# Nanobody mutations at the surface of a MIP18 family-like domain

The target is a MIP18 family-like domain-containing protein, possibly represented here by a single domain. The binder is a nanobody (VHH).

Target sequence: MAKVTKEQVYDAIRTVIDPEVGFNLVDLGLIYDVDIDEENNVHVKMTLSTRGCPLHQMMQQWVKEAVEKIPGVKDVTVEIVWDPPWNISMASDVVKKALGAQ

Starting nanobody: QVQLVETGGGLVQAGGSLRLSCAASGNIFSISIMGWFRQAPGKQRELVAAIARDGRTSYADSVKGRFTISRDNTKGSVYLQMNSLKPEDTAVYYCAASVFLRIGYSDDYWGRGTQVTVSS

The target's site comprises loops around Glu20 and Thr50, a helical stretch from Pro54 to Glu65, and residues including Trp86 and Leu99. Numbering is sequential along each chain and follows no antibody scheme. All structures are computational predictions, and the outcomes are scored at their interfaces rather than measured. Every mutation is in the binder, and each candidate is built on and compared with the best design so far.

## I33V, R56Y and A96Y

Combining I33V, R56Y and A96Y is predicted to impair binding severely. Originally, the binder's Ile33 (CDR1) rests against target Pro19, Glu20, Leu55 and Met58, its Arg56 (CDR2) hydrogen-bonds to the backbone of target Ile17, and its Ala96 (CDR3) meets target Leu55. The candidate cannot be placed reliably, so its contacts are unknown.

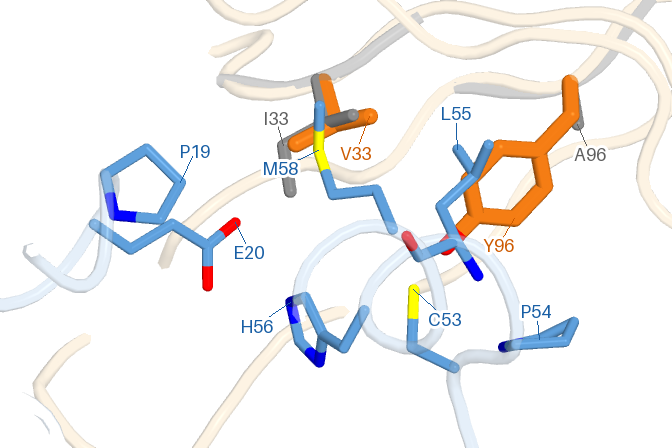
I33V and A96Y laid onto the earlier pose near target Pro19, Glu20, Leu55 and Met58, with old side chains gray, new ones orange and target residues blue. Each close-up shows one of several predicted models, with close polar atoms joined by dashes; the discussion ignores those that don't recur across predictions.

## D54G and D108G

The pair D54G and D108G is far inferior by the score, and its position on the target is uncertain. Binder Asp54 (CDR2) has no stable contact to lose, whereas Asp108 (CDR3) lies against target Cys53. Glycines may make these loops too flexible.

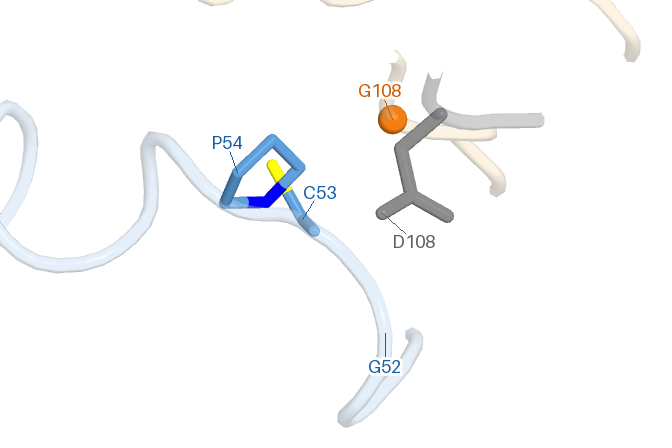
D108G beside target Gly52, Cys53 and Pro54.

## G35P

On its own, G35P is computed to be highly unfavorable. Binder Gly35, at the end of CDR1, only grazes target Leu55. Proline yields no dependable binding arrangement, perhaps because this spot cannot accommodate a side chain or a constrained backbone.

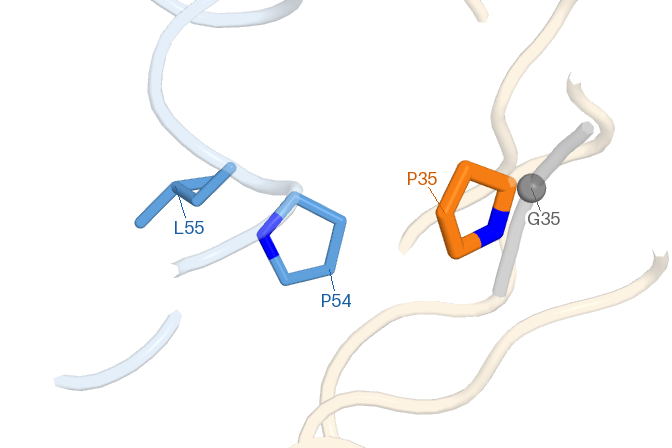
G35P near target Pro54 and Leu55.

## F100Y and Y105R

With F100Y and Y105R in CDR3, the nanobody is predicted to bind better. Binder Tyr100 preserves the phenylalanine's packing against target Glu20 and Val21. Where binder Tyr105 merely brushes target Thr50, Arg105 forms a hydrogen bond to it through the binder's backbone. This may outweigh binder Arg56 losing contact with target Pro19, although neither mutation is tested alone. Both are carried forward.

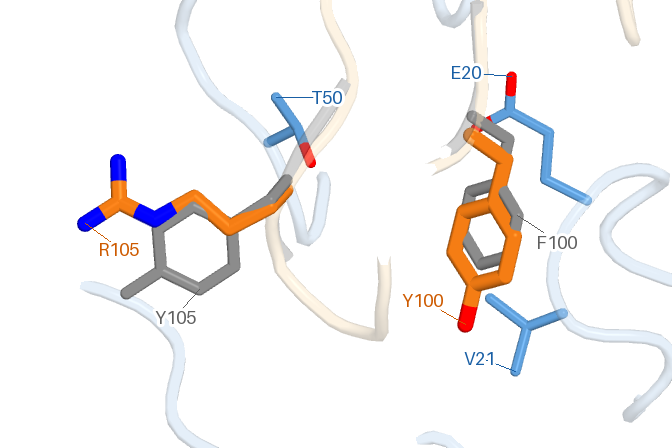
F100Y and Y105R with target Glu20, Val21 and Thr50.

## S32L, M34R and T57D

Together, S32L, M34R and T57D are far inferior by the score and give no trustworthy complex. Leucine cannot reproduce the hydrogen bond from binder Ser32 to target Glu20. The other mutations add charge at binder Met34, which scarcely reaches target Leu55, and Thr57, whose backbone hydrogen-bonds to target Trp62. Any of these could contribute.

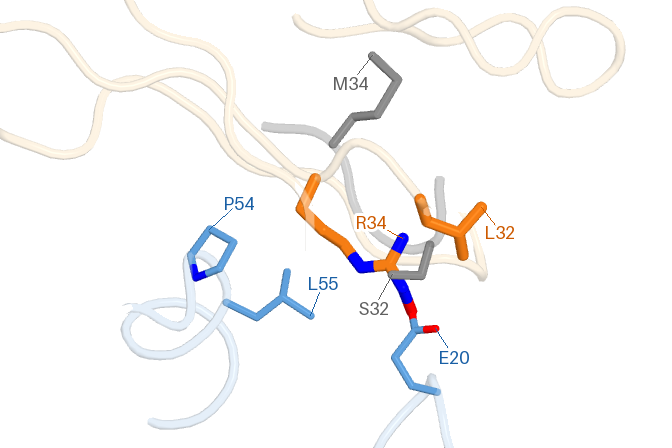
S32L and M34R near target Glu20, Pro54 and Leu55.

## G35N, Y100R and I103F

The candidate with G35N, Y100R and I103F is predicted to bind much worse. It introduces a side chain near target Leu55, removes the ring lying on target Glu20 and Val21, and enlarges binder Ile103, which fits against target Val21, Trp86 and Leu99. Crowding is plausible, but no reliable placement emerges to confirm it.

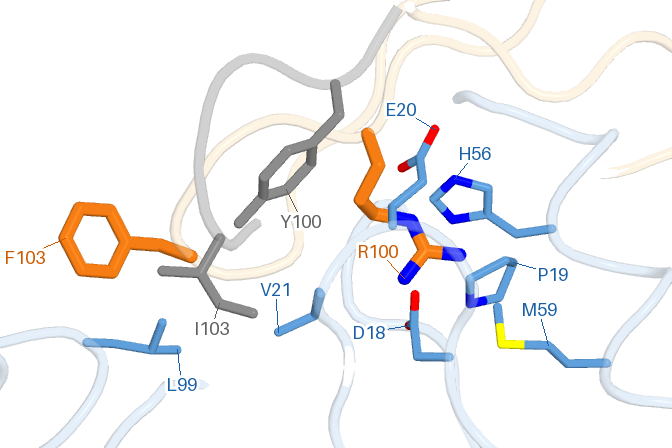
I103F and Y100R laid onto the earlier pose near target Glu20, Val21 and Leu99.

## T57H and Y100R

Pairing T57H with Y100R is computed to be strongly unfavorable. Binder His57 retains the backbone hydrogen bond to target Trp62, while Arg100 exchanges packing on target Glu20 and Val21 for a hydrogen bond to the Glu20 backbone. Binder Ile33 gains contact with target His56, and binder Leu47 leaves target Gln57. The lost aromatic packing is a likely cost, though T57H may share responsibility.

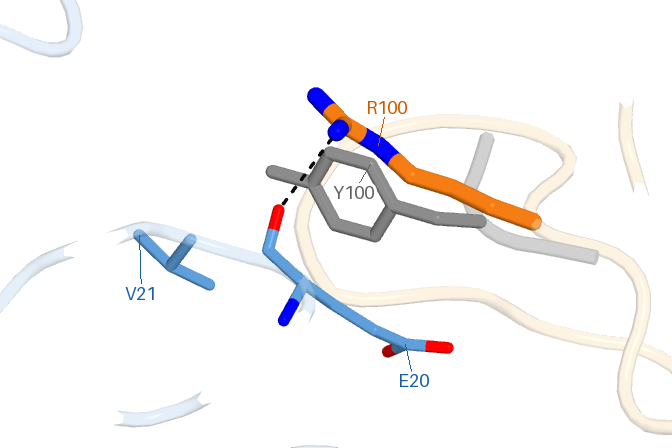
Y100R beside target Glu20 and Val21.

## D54G

Alone, D54G leaves the score essentially unchanged and is not retained. Neither residue engages the target consistently. Elsewhere, binder Arg56 gains a salt bridge to target Glu65 and binder Ser98 a hydrogen bond to target His56, while binder Leu47 loses target Gln57. This neutrality suggests that D108G drives the earlier pair's decline.

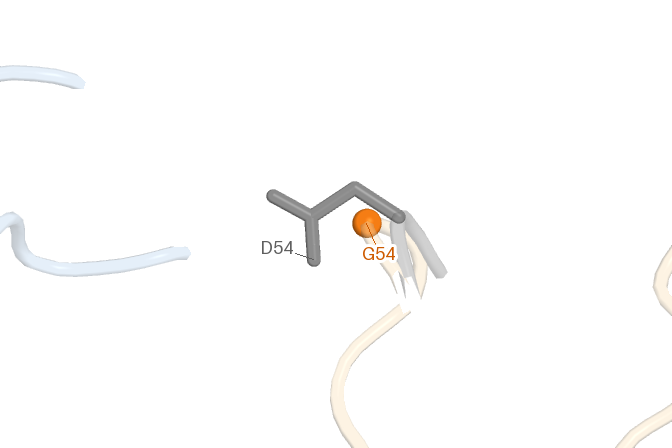
D54G, with no target residue close enough to be drawn.

## I33V, Y100R and I103G

Introducing I33V, Y100R and I103G is predicted to impair binding greatly, leaving the complex poorly defined. All three alter packing residues, which between them cover target Pro19 to Val21, Leu55, Met58, Trp86 and Leu99. The combined loss of nonpolar contact is a reasonable explanation.

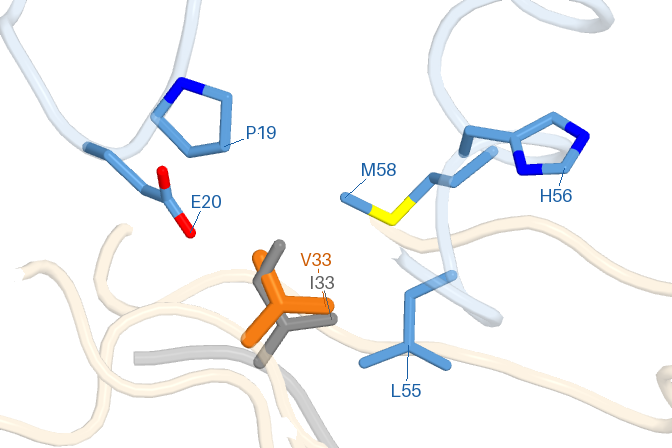
I33V among target Pro19, Glu20, Leu55, His56 and Met58.

## S98N

The CDR3 mutation S98N is inferior by the score. Binder Ser98 hydrogen-bonds to target Glu20, but Asn98 bonds to target His56 instead. Binder Ile33 and Ser106 also lose their contacts with that glutamate. In this background, one new bond apparently cannot compensate for the thinner network around it.

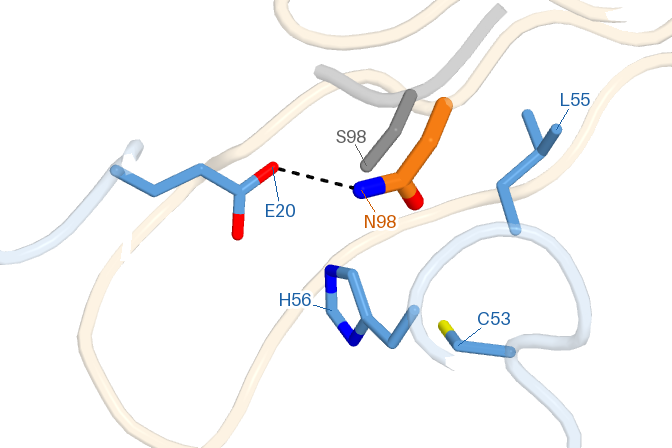
S98N with target Glu20, Cys53, Leu55 and His56.

## I33S, G35I and T57W

A large loss of predicted binding follows I33S, G35I and T57W, and no convincing placement is found. Serine removes much of binder Ile33's nonpolar surface, isoleucine adds bulk near target Leu55, and tryptophan enlarges the residue bonded to target Trp62. Their effects cannot be separated.

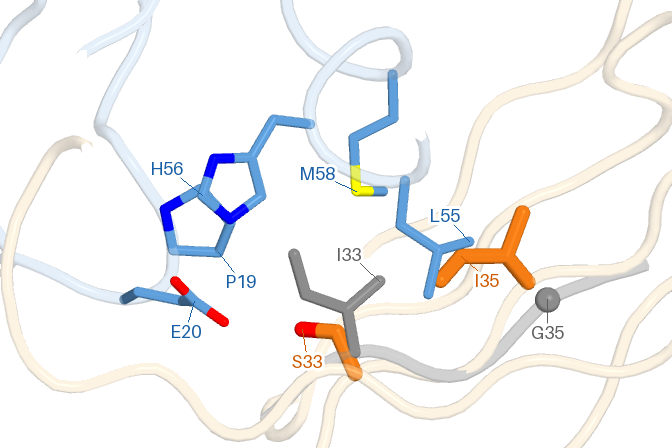
I33S and G35I laid onto the earlier pose near target Pro19, Glu20, Leu55 and Met58.

## S32M, Y100R and G104A

The combination S32M, Y100R and G104A is computed to be very unfavorable, with an uncertain binding geometry. It removes a hydroxyl bonded to target Glu20 and the ring against target Val21. Alanine may also restrict the backbone through which binder Gly104 hydrogen-bonds to target Thr50.

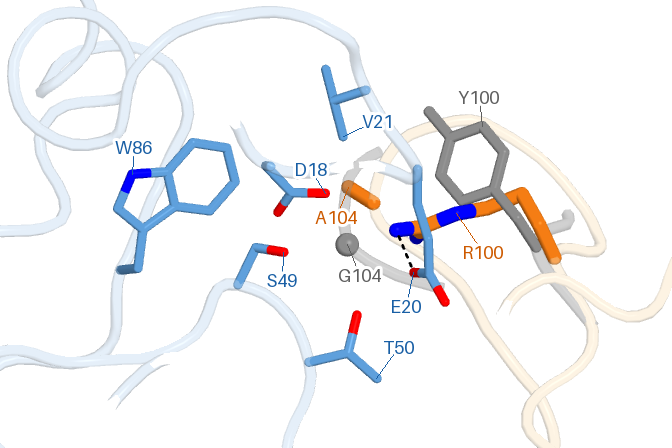
Y100R and G104A near target Glu20, Val21, Thr50 and Trp86.

## D108S

The single mutation D108S is superior by the score and is carried forward. In this background, both aspartate and serine only skim target Gly52, Cys53 and Pro54, so contacts do not explain the gain. Serine may help by removing charge near an uncharged patch without adding glycine's flexibility.

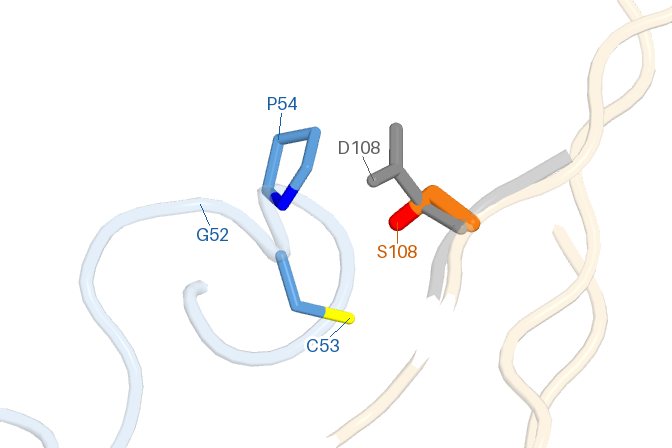
D108S beside target Gly52, Cys53 and Pro54.

## S106D

With S106D in CDR3, the nanobody is predicted to bind worse. Binder Ser106 hydrogen-bonds to target Glu20 and contacts target Cys53. Aspartate instead bonds to and rests on target His56, bringing its negative charge close to target Glu20. Repulsion and the lost bond probably dominate, even though binder Ser108 now packs against target Cys53.

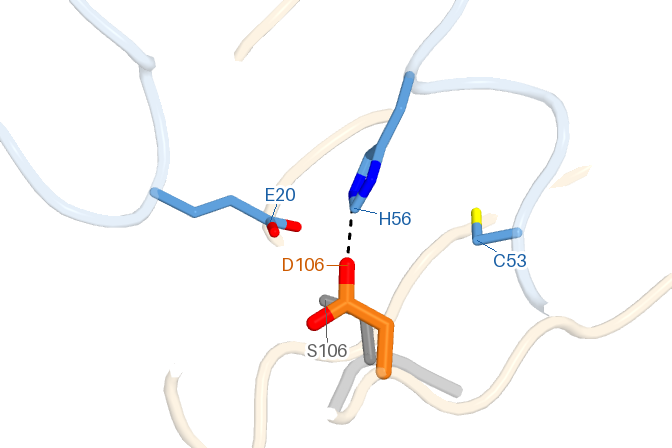
S106D with target Glu20, Cys53 and His56.

## D54G and S98N

Together, D54G and S98N are computed to be roughly neutral and are not adopted. Binder position 54 still has no lasting contact. Unlike serine, binder Asn98 here bridges target Glu20 and His56 by hydrogen bonds and lies against target Cys53 and Leu55. These gains may be offset as binder Arg56 releases target Ile17 and binder Ser106 loses target Cys53.

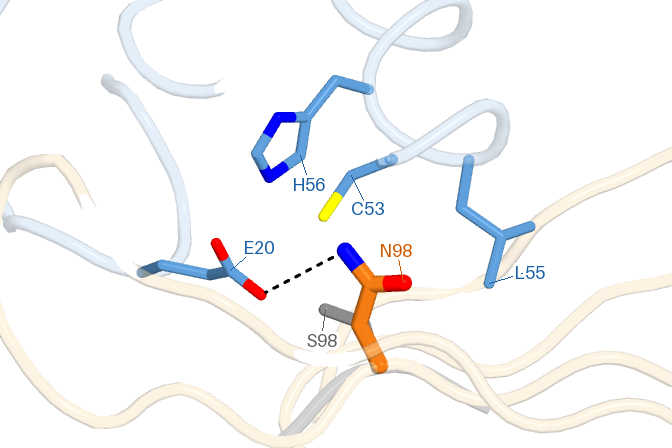
S98N among target Glu20, Cys53, Leu55 and His56.

## S58A, S98N and L101R

The set S58A, S98N and L101R is predicted to improve binding. In CDR2, binder Ala58 gives up serine's hydrogen bond to the backbone of target Met58 but extends its packing from that residue to target Gln61 and Trp62. Binder Asn98 again bridges target Glu20 and His56 and contacts target Cys53 and Leu55, while binder Ser106 loses target Cys53. Neither leucine nor arginine at binder position 101 engages the target steadily. Broader packing and the bridge may explain the gain, but no mutation can be credited individually. All three are kept.

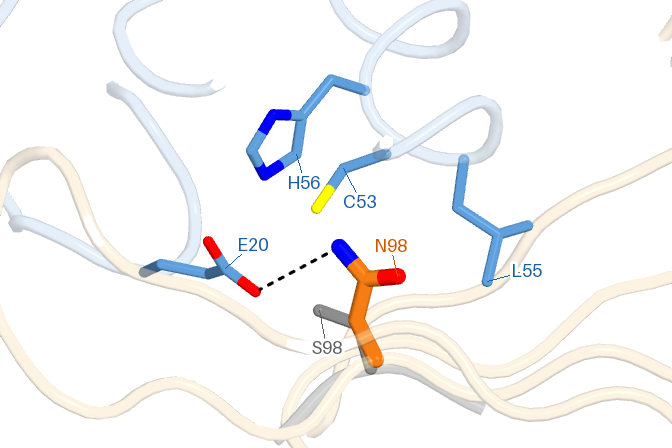
S98N with target Glu20, Cys53, Leu55 and His56.

## A58V and A96P

Adding A58V and A96P is far inferior by the score. Binder Val58 still meets target Met58, Gln61 and Trp62, and binder Pro96 still meets target Leu55. Although binder Ser108 gains contact with target Pro54, binder Asp61 loses its hydrogen bond to target Gln61 and its salt bridge to target Lys64, and binder Asn98 releases target His56. Extra bulk or an altered backbone may shift the interface.

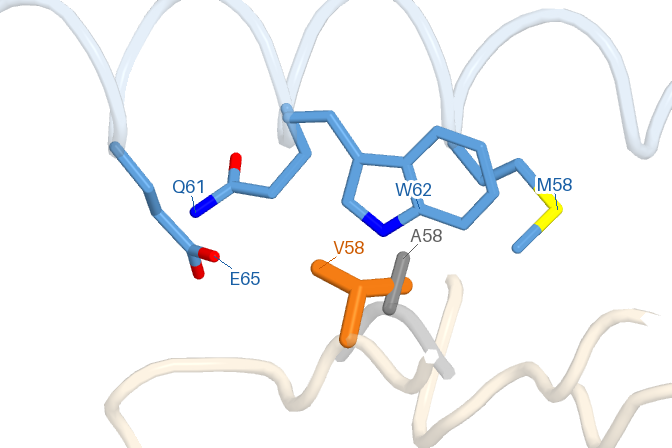
A58V against target Met58, Gln61, Trp62 and Glu65.

## The resulting design

The best design overall carries S58A, S98N, F100Y, L101R, Y105R and D108S. It is far superior to the starting nanobody by the score, and its interface is predicted with confidence.

Final sequence: QVQLVETGGGLVQAGGSLRLSCAASGNIFSISIMGWFRQAPGKQRELVAAIARDGRTAYADSVKGRFTISRDNTKGSVYLQMNSLKPEDTAVYYCAANVYRRIGRSDSYWGRGTQVTVSS

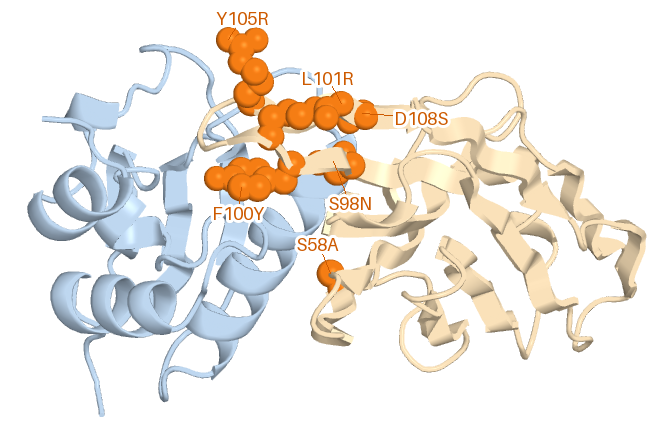
The final complex, with the target pale blue, the binder pale orange and side chains that differ from the start as orange spheres.

## What the predictions favor

The predictions favor neutral hydrogen-bond donors around target Glu20: serine at binder positions 32 and 106, with asparagine at 98 in backgrounds where it reaches both that glutamate and target His56. Packing comes from binder Ile33 against target Pro19, Leu55 and Met58, an aromatic ring at binder position 100 against target Glu20 and Val21, and binder Ile103 against target Val21, Trp86 and Leu99. Small residues appear to suit binder positions 35, 58 and 96, facing the target helix, and serine is preferred to aspartate at 108.

The best design also keeps backbone hydrogen bonds from binder Gly104 and Arg105 to target Thr50 and from binder Thr57 to target Trp62. Binder Arg56 bonds to target Ile17, while the framework's Phe37 and Trp110 cover target Pro54, and its Asp61 and Lys64 pair with target Lys64 and Glu65, respectively.

The clearest features to avoid are negative charge at binder position 106 and proline at 35. Arginine at 100, smaller residues at 33, larger residues at 32 or 96, and glycine at 108 also accompany large predicted losses, although each is seen only alongside other mutations.